Side-chain changes in an antibody Fv modelled against a Fontibacillus phosphopantetheine attachment site

A glycine just beyond a helix, its backbone unshielded by any side chain, marked the site on the target, a phosphopantetheine attachment site protein from Fontibacillus (possibly a single domain of it). All structures and binding effects here were computed rather than measured.

Target: MSDINKFMSILKIIMETESINFLLDNPEVDLREHGLTSIKFIQLSTLIEEAYGIVFSDLDLLFDSFCSVSKIMTMLSKYEVILN

Starting Fv: VH: QVQLQQSDAELVKPGASVKISCKASGYTFTSYYMHWVKQKPEQGLEWIGYIAPADGRTKYNEKFKGKATLTADKSSSTAYMQLNSLTSEDSAVYFCKMYTYNYWGQGTTLTVSS VL: DIVMTQSQKFMSTSLGNRVSVTCKASQNVLNYVAWFQQKPGQSPKTLIYSASYRASGVPDRFTGSGSGTDFTLTINNVQSEDLAEYFCQQDLSLSLTFGGGTKLEIK

The two are predicted to dock like this:
């Protein structure tokens, strides 16, 4: 089980906002409609890997798998990273 | 069950090199960073660096750049640390450590003696 | 680098007592602190992660607390098997740093 604070910091950086509570409170919201581009997706996945010491496989590293908070949390749980 | 099995203790002369191994089992080796840590008798623990086994990315503590080289062999699920130009200051117990599960290898004692 | 300081290098106590081991970070590390137990001749064992979460199989008498720069490992009802060295680690950065350790002696 891992602390959510690293993830919150990453999300603020990637979404270019200090105001991410809406996205956390609404985890199914499509981040692509809130400014997540394919370039930002690569940056997001890299920052997550570095924060939690994991490496996503090529099969898992898909934009559609990271386009909502709920999908990111599901992906992290596959790597035994459970956010609180 | 996660297990990190390290190679046996080493007794070496100053100036030599040594390569310590850490064989992982019980999890997907390529999905997680592997860390290395030095512990001298009656002293604290020092982080040496990490390796991402999937692609070989490394990060080193500045103190250990040029001293330690981290590698991994995906086919054998084994991480390696090579220590070069050994001196008595390198005498220590060395651990591999998996950050995500906080598992530690059993340690490998290195004694550098003239 | 983030320096982790354990000012108590040695502590002595009796069975059944409560002891507190402290750890201070040189900068705010939020709750990214782990505690390890190391018995003589053994590798470290994880007790606490994320400041306050017990690792699997760790007895309830071990509790972690704190955030920011000041962290505490508390051992309630000390048992004879708690004879060990205890050290903290920050993992806000994966350039890990460790406290110097606190050796606990049981009278």
């Amino acid at each position: 089980m891992s602390d959510i604070n690293k993830f919150m910091s990453i999300l603020k950086i990637i979404m270019e906002t200090e105001s991410i509570n809406f996205l956390l409170d609404n985890p199914e919201v499509d981040l692509r409609e809130h400014g997540l581009t394919s370039i930002k997706f690569i940056q997001l996945s890299t920052l997550i890997e570095e924060a939690y010491g994991i490496v996503f496989s090529d099969l898992d590293l898909l934009f559609d798998s990271f386009c909502s908070v709920s999908k990111i949390m599901t992906m992290l749980s596959k790597y035994e990273v459970i956010l609180n | 069950q996660v297990q990190l099995q390290q190679s046996d203790a080493e007794l070496v002369k100053p100036g030599a090199s040594v390569k310590i191994s850490c064989k992982a089992s019980g999890y997907t080796f390529t999905s997680y960073y592997m860390h290395w840590v030095k512990q001298k008798p009656e002293q604290g623990l020092e982080w040496i660096g990490y390796i991402a086994p999937a692609d070989g990315r490394t990060k080193y503590n500045e103190k250990f750049k040029g001293k330690a080289t981290l590698t991994a062999d995906k086919s054998s699920s084994t991480a390696y640390m090579q220590l070069n130009s050994l001196t008595s200051e390198d005498s220590a117990v060395y651990f591999c450590k998996m950050y995500t599960y906080n598992y530690w290898g059993q340690g490998t004692t290195l004694t550098v003696s003239s | 680098d983030i320096v982790m300081t354990q000012s108590q290098k040695f502590m002595s106590t009796s069975l059944g007592n409560r002891v507190s081991v402290t750890c201070k970070a040189s900068q705010n590390v939020l709750n990214y602190v782990a505690w390890f137990q190391q018995k003589p001749g053994q590798s470290p064992k994880t007790l606490i992660y994320s400041a306050s979460y017990r690792a699997s199989g760790v007895p309830d008498r071990f509790t972690g607390s704190g955030s920011g720069t000041d962290f505490t490992l508390t051992i309630n009802n000390v048992q004879s098997e708690d004879l060990a060295e205890y050290f903290c680690q920050q993992d806000l950065s994966l350039s890990l740093t460790f406290g110097g350790g606190t050796k606990l002696e049981i009278k």

Numbering is sequential along each chain, and residues not marked heavy-chain or light-chain belong to the target. Each variant was built on and compared with the working design, the best up to that point.

Variant 1. Carrying light-chain Y49W and L92Y, the binder was predicted to bind far worse. The framework tyrosine had rested against M1, and the CDR-L3 leucine had grazed K6. No reliable complex emerged with the larger rings, leaving the cause unresolved.

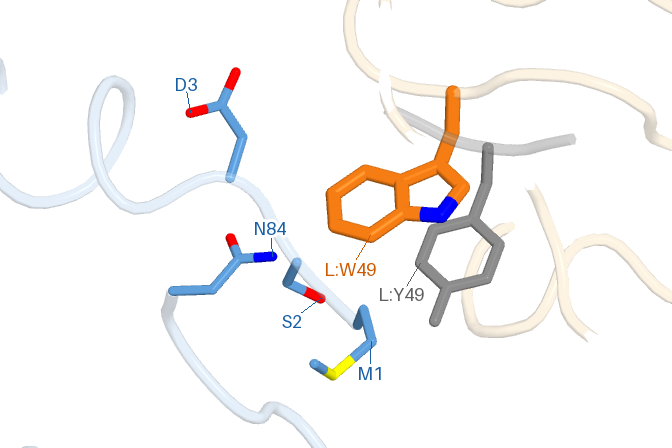
Light-chain Y49W near M1, S2 and D3, with the old side chain gray, the new one orange and target residues blue. Throughout, dashed lines are the polar contacts of just the one model drawn; the text goes by what most predictions agree on, which may be fewer bonds.

Variant 2. For light-chain Y32N and L94S, the predicted effect was stronger binding, and both were kept. In CDR-L1, asparagine traded the tyrosine's spread over D3, N5 and K6 for a hydrogen bond and packing with K6. In CDR-L3, serine hydrogen-bonded to the E50 backbone, which leucine had only brushed, and heavy-chain Y33 and Y50 also gained contact with E50. Small polar groups may have suited this charged surface.

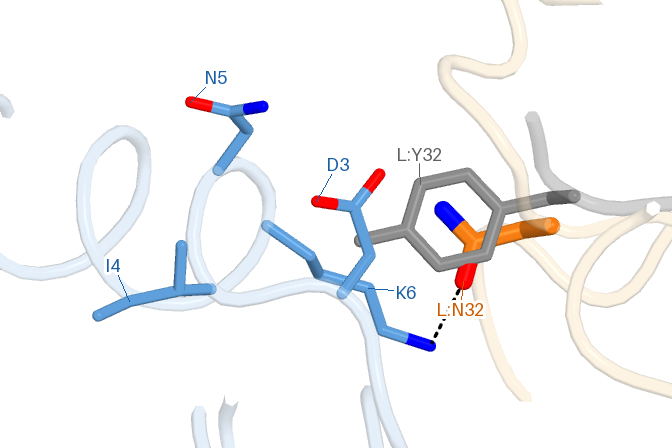
Light-chain Y32N beside D3, N5 and K6.

Variant 3. Were the binder to take on heavy-chain Y32N and Y101P, the expected result would be weaker binding. The CDR-H1 tyrosine had packed on I54 and bonded to the Y79 backbone, while the CDR-H3 tyrosine lay against E80. Without them the Fv adopted another pose, its new residues only skimming F22 and H34, so one or both rings probably helped position it.

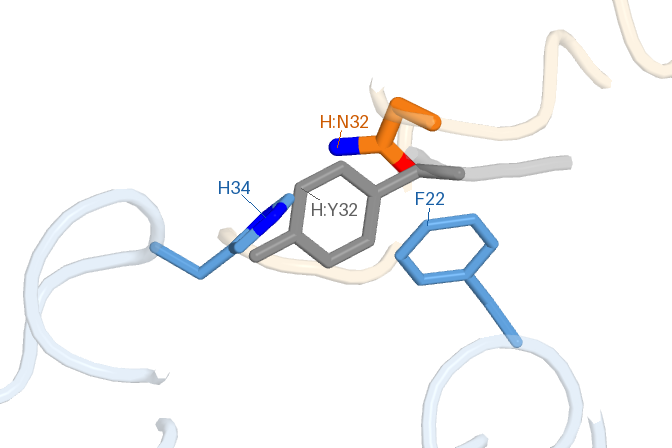
Heavy-chain Y32N near F22 and H34, with the old binder laid onto the new pose.

Variant 4. With heavy-chain S31V and light-chain S50I, the binder was modelled as binding less well. Valine preserved the CDR-H1 backbone bond to V55 and the contact with Y79. Isoleucine, in CDR-L2, exchanged a hydrogen bond to the M1 backbone for packing along M1, S2 and D3. Neighbouring contacts were both gained and lost, offering no clear explanation.

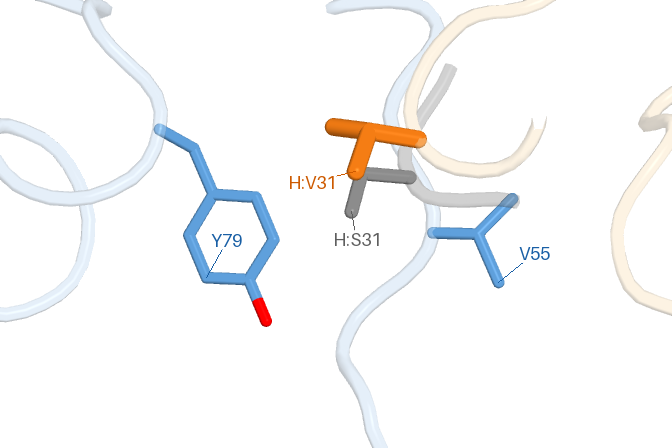
Heavy-chain S31V beside V55 and Y79.

Variant 5. The computed effect of heavy-chain Y33W and Y50H was a large decrease in binding. The first tyrosine had covered E50, G53 and V55, and the second, in CDR-H2, had hydrogen-bonded to E50. No dependable pose was found; tryptophan may have been too bulky, or histidine too short.

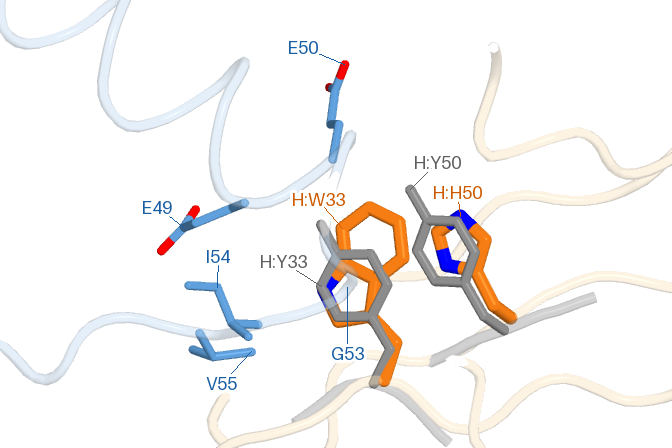
Heavy-chain Y33W and Y50H near E50, G53 and V55.

Variant 6. Introducing heavy-chain T100N and light-chain S50W gave a large predicted improvement in binding, and the pair entered the working design. Asparagine moved a CDR-H3 hydrogen bond from the backbone of Y52 to that of Y79, while tryptophan lay over M1 and S2 in place of the serine's bond. Heavy-chain Y101 gained a hydrogen bond to E80, and light-chain N31 one to the M1 backbone. The benefit may have come from this wider resettling.

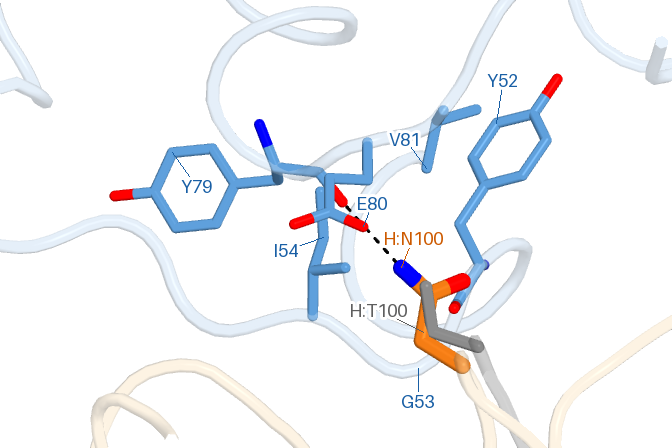
Heavy-chain T100N among Y52, Y79 and E80.

Variant 7. Carrying heavy-chain Y33F and Y99H, the binder was predicted to bind better, and both changes were retained. Phenylalanine kept the backbone bond to G53 and extended the ring's contacts to E49 and I54, perhaps sitting closer without the hydroxyl. In CDR-H3, histidine packed on Y52 and G53 as tyrosine had.

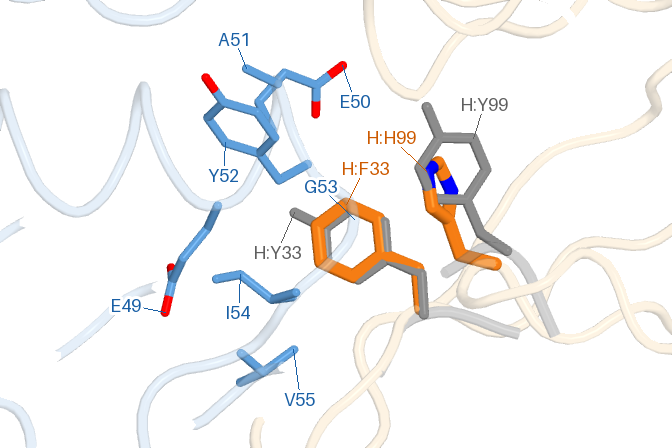
Heavy-chain Y33F and Y99H around E49, Y52, G53 and I54.

Variant 8. For light-chain N31S and L92F, the modelled effect was a decrease in binding. Asparagine had bonded to the M1 and D3 backbones, whereas the shorter serine scarcely reached D3. Phenylalanine added packing on K6, but the lost bonds, along with losses elsewhere at M1 and G53, may have outweighed the gains.

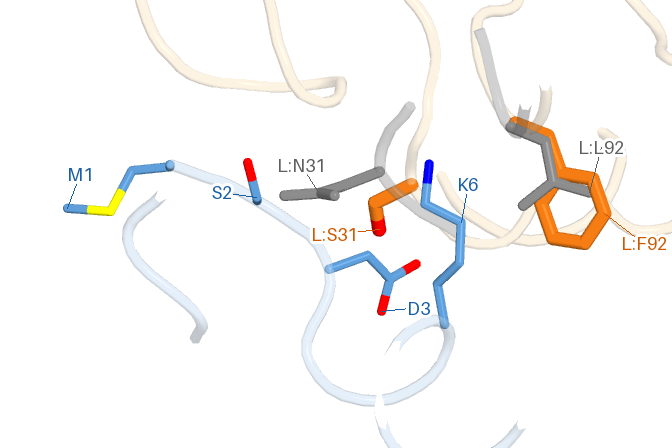
Light-chain N31S and L92F near M1, D3 and K6.

Variant 9. Were heavy-chain A52K and light-chain L30H introduced, a large loss of binding would be expected. Lysine, in CDR-H2, formed a salt bridge with E49 that alanine could not, but heavy-chain R57 lost its own, suggesting competition for one carboxylate. Histidine kept the leucine's contacts with N5 and K6 but not D3.

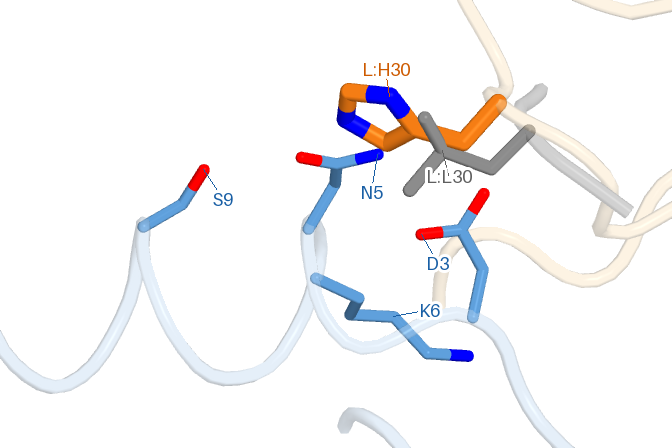
Light-chain L30H beside D3, N5 and K6.

Variant 10. With heavy-chain Y50L and Y101K, the binder was computed to bind much more weakly. Leucine, lacking tyrosine's reach and hydroxyl, lost hold of E50. Lysine replaced the hydrogen bond and packing at E80 with a salt bridge, apparently too little compensation, and contacts with Y52, G53 and I54 also fell away.

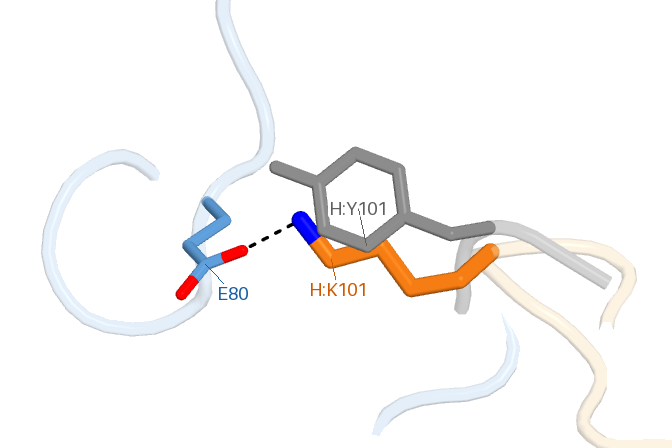
Heavy-chain Y101K beside E80.

Variant 11. The predicted effect of heavy-chain H99A and light-chain W50S on binding was about nil, and the working design stood. Alanine touched G53 but no longer Y52, while serine regained its bond to the M1 backbone. Neither ring seemed essential, hinting that heavy-chain T100N mattered in variant 6, although it was never tested alone.

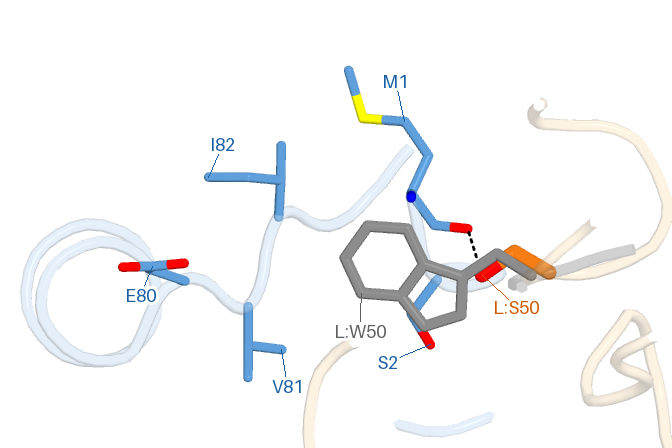
Light-chain W50S near M1 and S2.

Variant 12. Introducing heavy-chain F33R and A54H led to a large predicted loss of binding. Phenylalanine had spanned E49, E50 and G53 to V55, and the CDR-H2 alanine had just touched V55. No trustworthy pose remained. A flexible, charged arginine may have been a poor substitute for the flat ring, or histidine may have crowded V55.

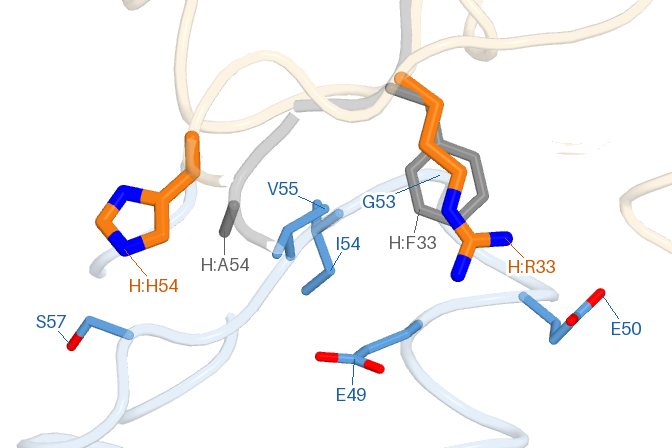
Heavy-chain F33R and A54H near E49, G53 and V55.

Variant 13. Carrying heavy-chain T30S and R57E, the binder was predicted to bind far worse. Serine grazed V55 just as threonine had. Glutamate, however, forfeited the arginine's salt bridge and brought a like charge near E49, making it the likelier cause. Contacts at M1, D3 and E80 were lost too.

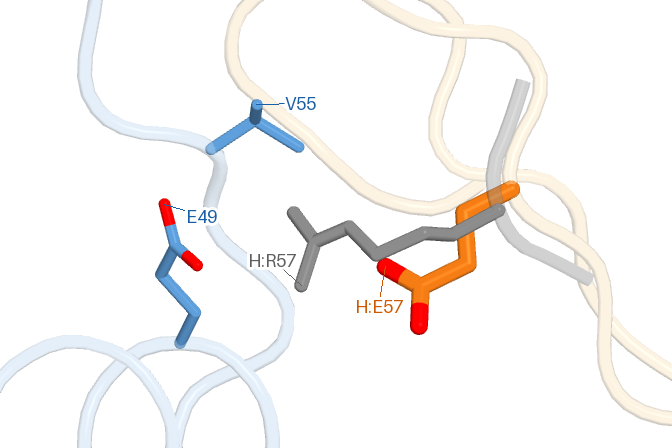
Heavy-chain R57E near E49 and V55.

Variant 14. For heavy-chain F33Y and light-chain N31G, the computed effect was weaker binding. Tyrosine kept the ring's contacts except with E49, while glycine abandoned the bonds to the M1 and D3 backbones. As in variant 8, removing this asparagine coincided with a poorer prediction.

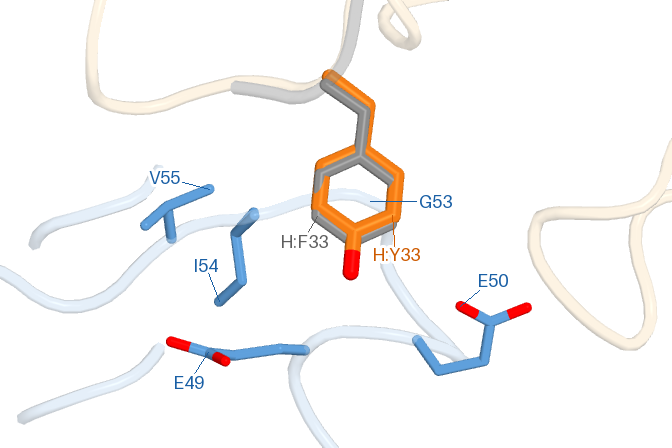
Heavy-chain F33Y beside E49, E50, G53 and V55.

Variant 15. Were the binder to take on heavy-chain S31K and F33Y, essentially no change in binding would be expected, and neither was adopted. Lysine kept the serine's contacts and added a bond to the K78 backbone, while tyrosine again missed E49. Unless these effects cancelled, tyrosine was tolerated, pointing to light-chain N31G as the liability in variant 14.

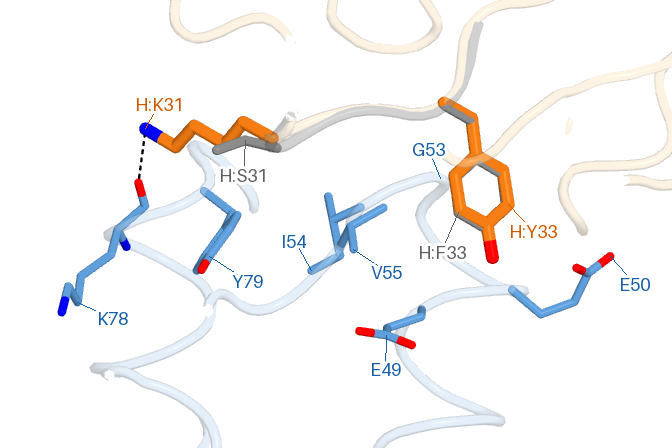
Heavy-chain F33Y and S31K near E49, V55, K78 and Y79.

The best design overall came from variant 7, combining heavy-chain Y33F, Y99H and T100N with light-chain Y32N, S50W and L94S. Its interface was modelled with confidence, and it was predicted to bind far better than the starting Fv.

Final Fv: VH: QVQLQQSDAELVKPGASVKISCKASGYTFTSYFMHWVKQKPEQGLEWIGYIAPADGRTKYNEKFKGKATLTADKSSSTAYMQLNSLTSEDSAVYFCKMHNYNYWGQGTTLTVSS VL: DIVMTQSQKFMSTSLGNRVSVTCKASQNVLNNVAWFQQKPGQSPKTLIYWASYRASGVPDRFTGSGSGTDFTLTINNVQSEDLAEYFCQQDLSSSLTFGGGTKLEIK

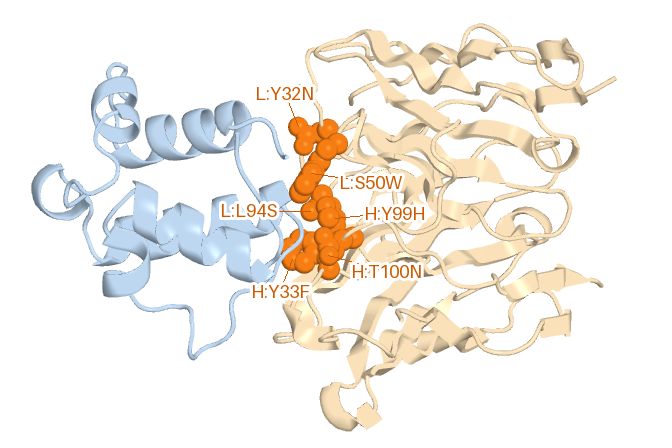
The final complex, with the target pale blue, the binder pale orange and side chains differing from the start as orange spheres.

Although changes always came in pairs, the predictions favored a consistent arrangement. The G53 to V55 loop took backbone bonds from heavy-chain positions 31 and 33, with phenylalanine or tyrosine covering it at the latter, and heavy-chain Y32 and Y101 held Y79 and E80. The acidic E49 and E50 suited positive or hydrogen-bonding partners: heavy-chain R57, K59 and Y50, and a small polar light-chain S94. Asparagines at light-chain 31 and 32 suited the N-terminal backbone and K6, and another at heavy-chain 100 accompanied the largest predicted gain. The predictions argued against tryptophan or arginine at heavy-chain 33, an acid or a competing lysine near E49, shortening light-chain N31, and removing the tyrosines facing E50, Y79 and E80.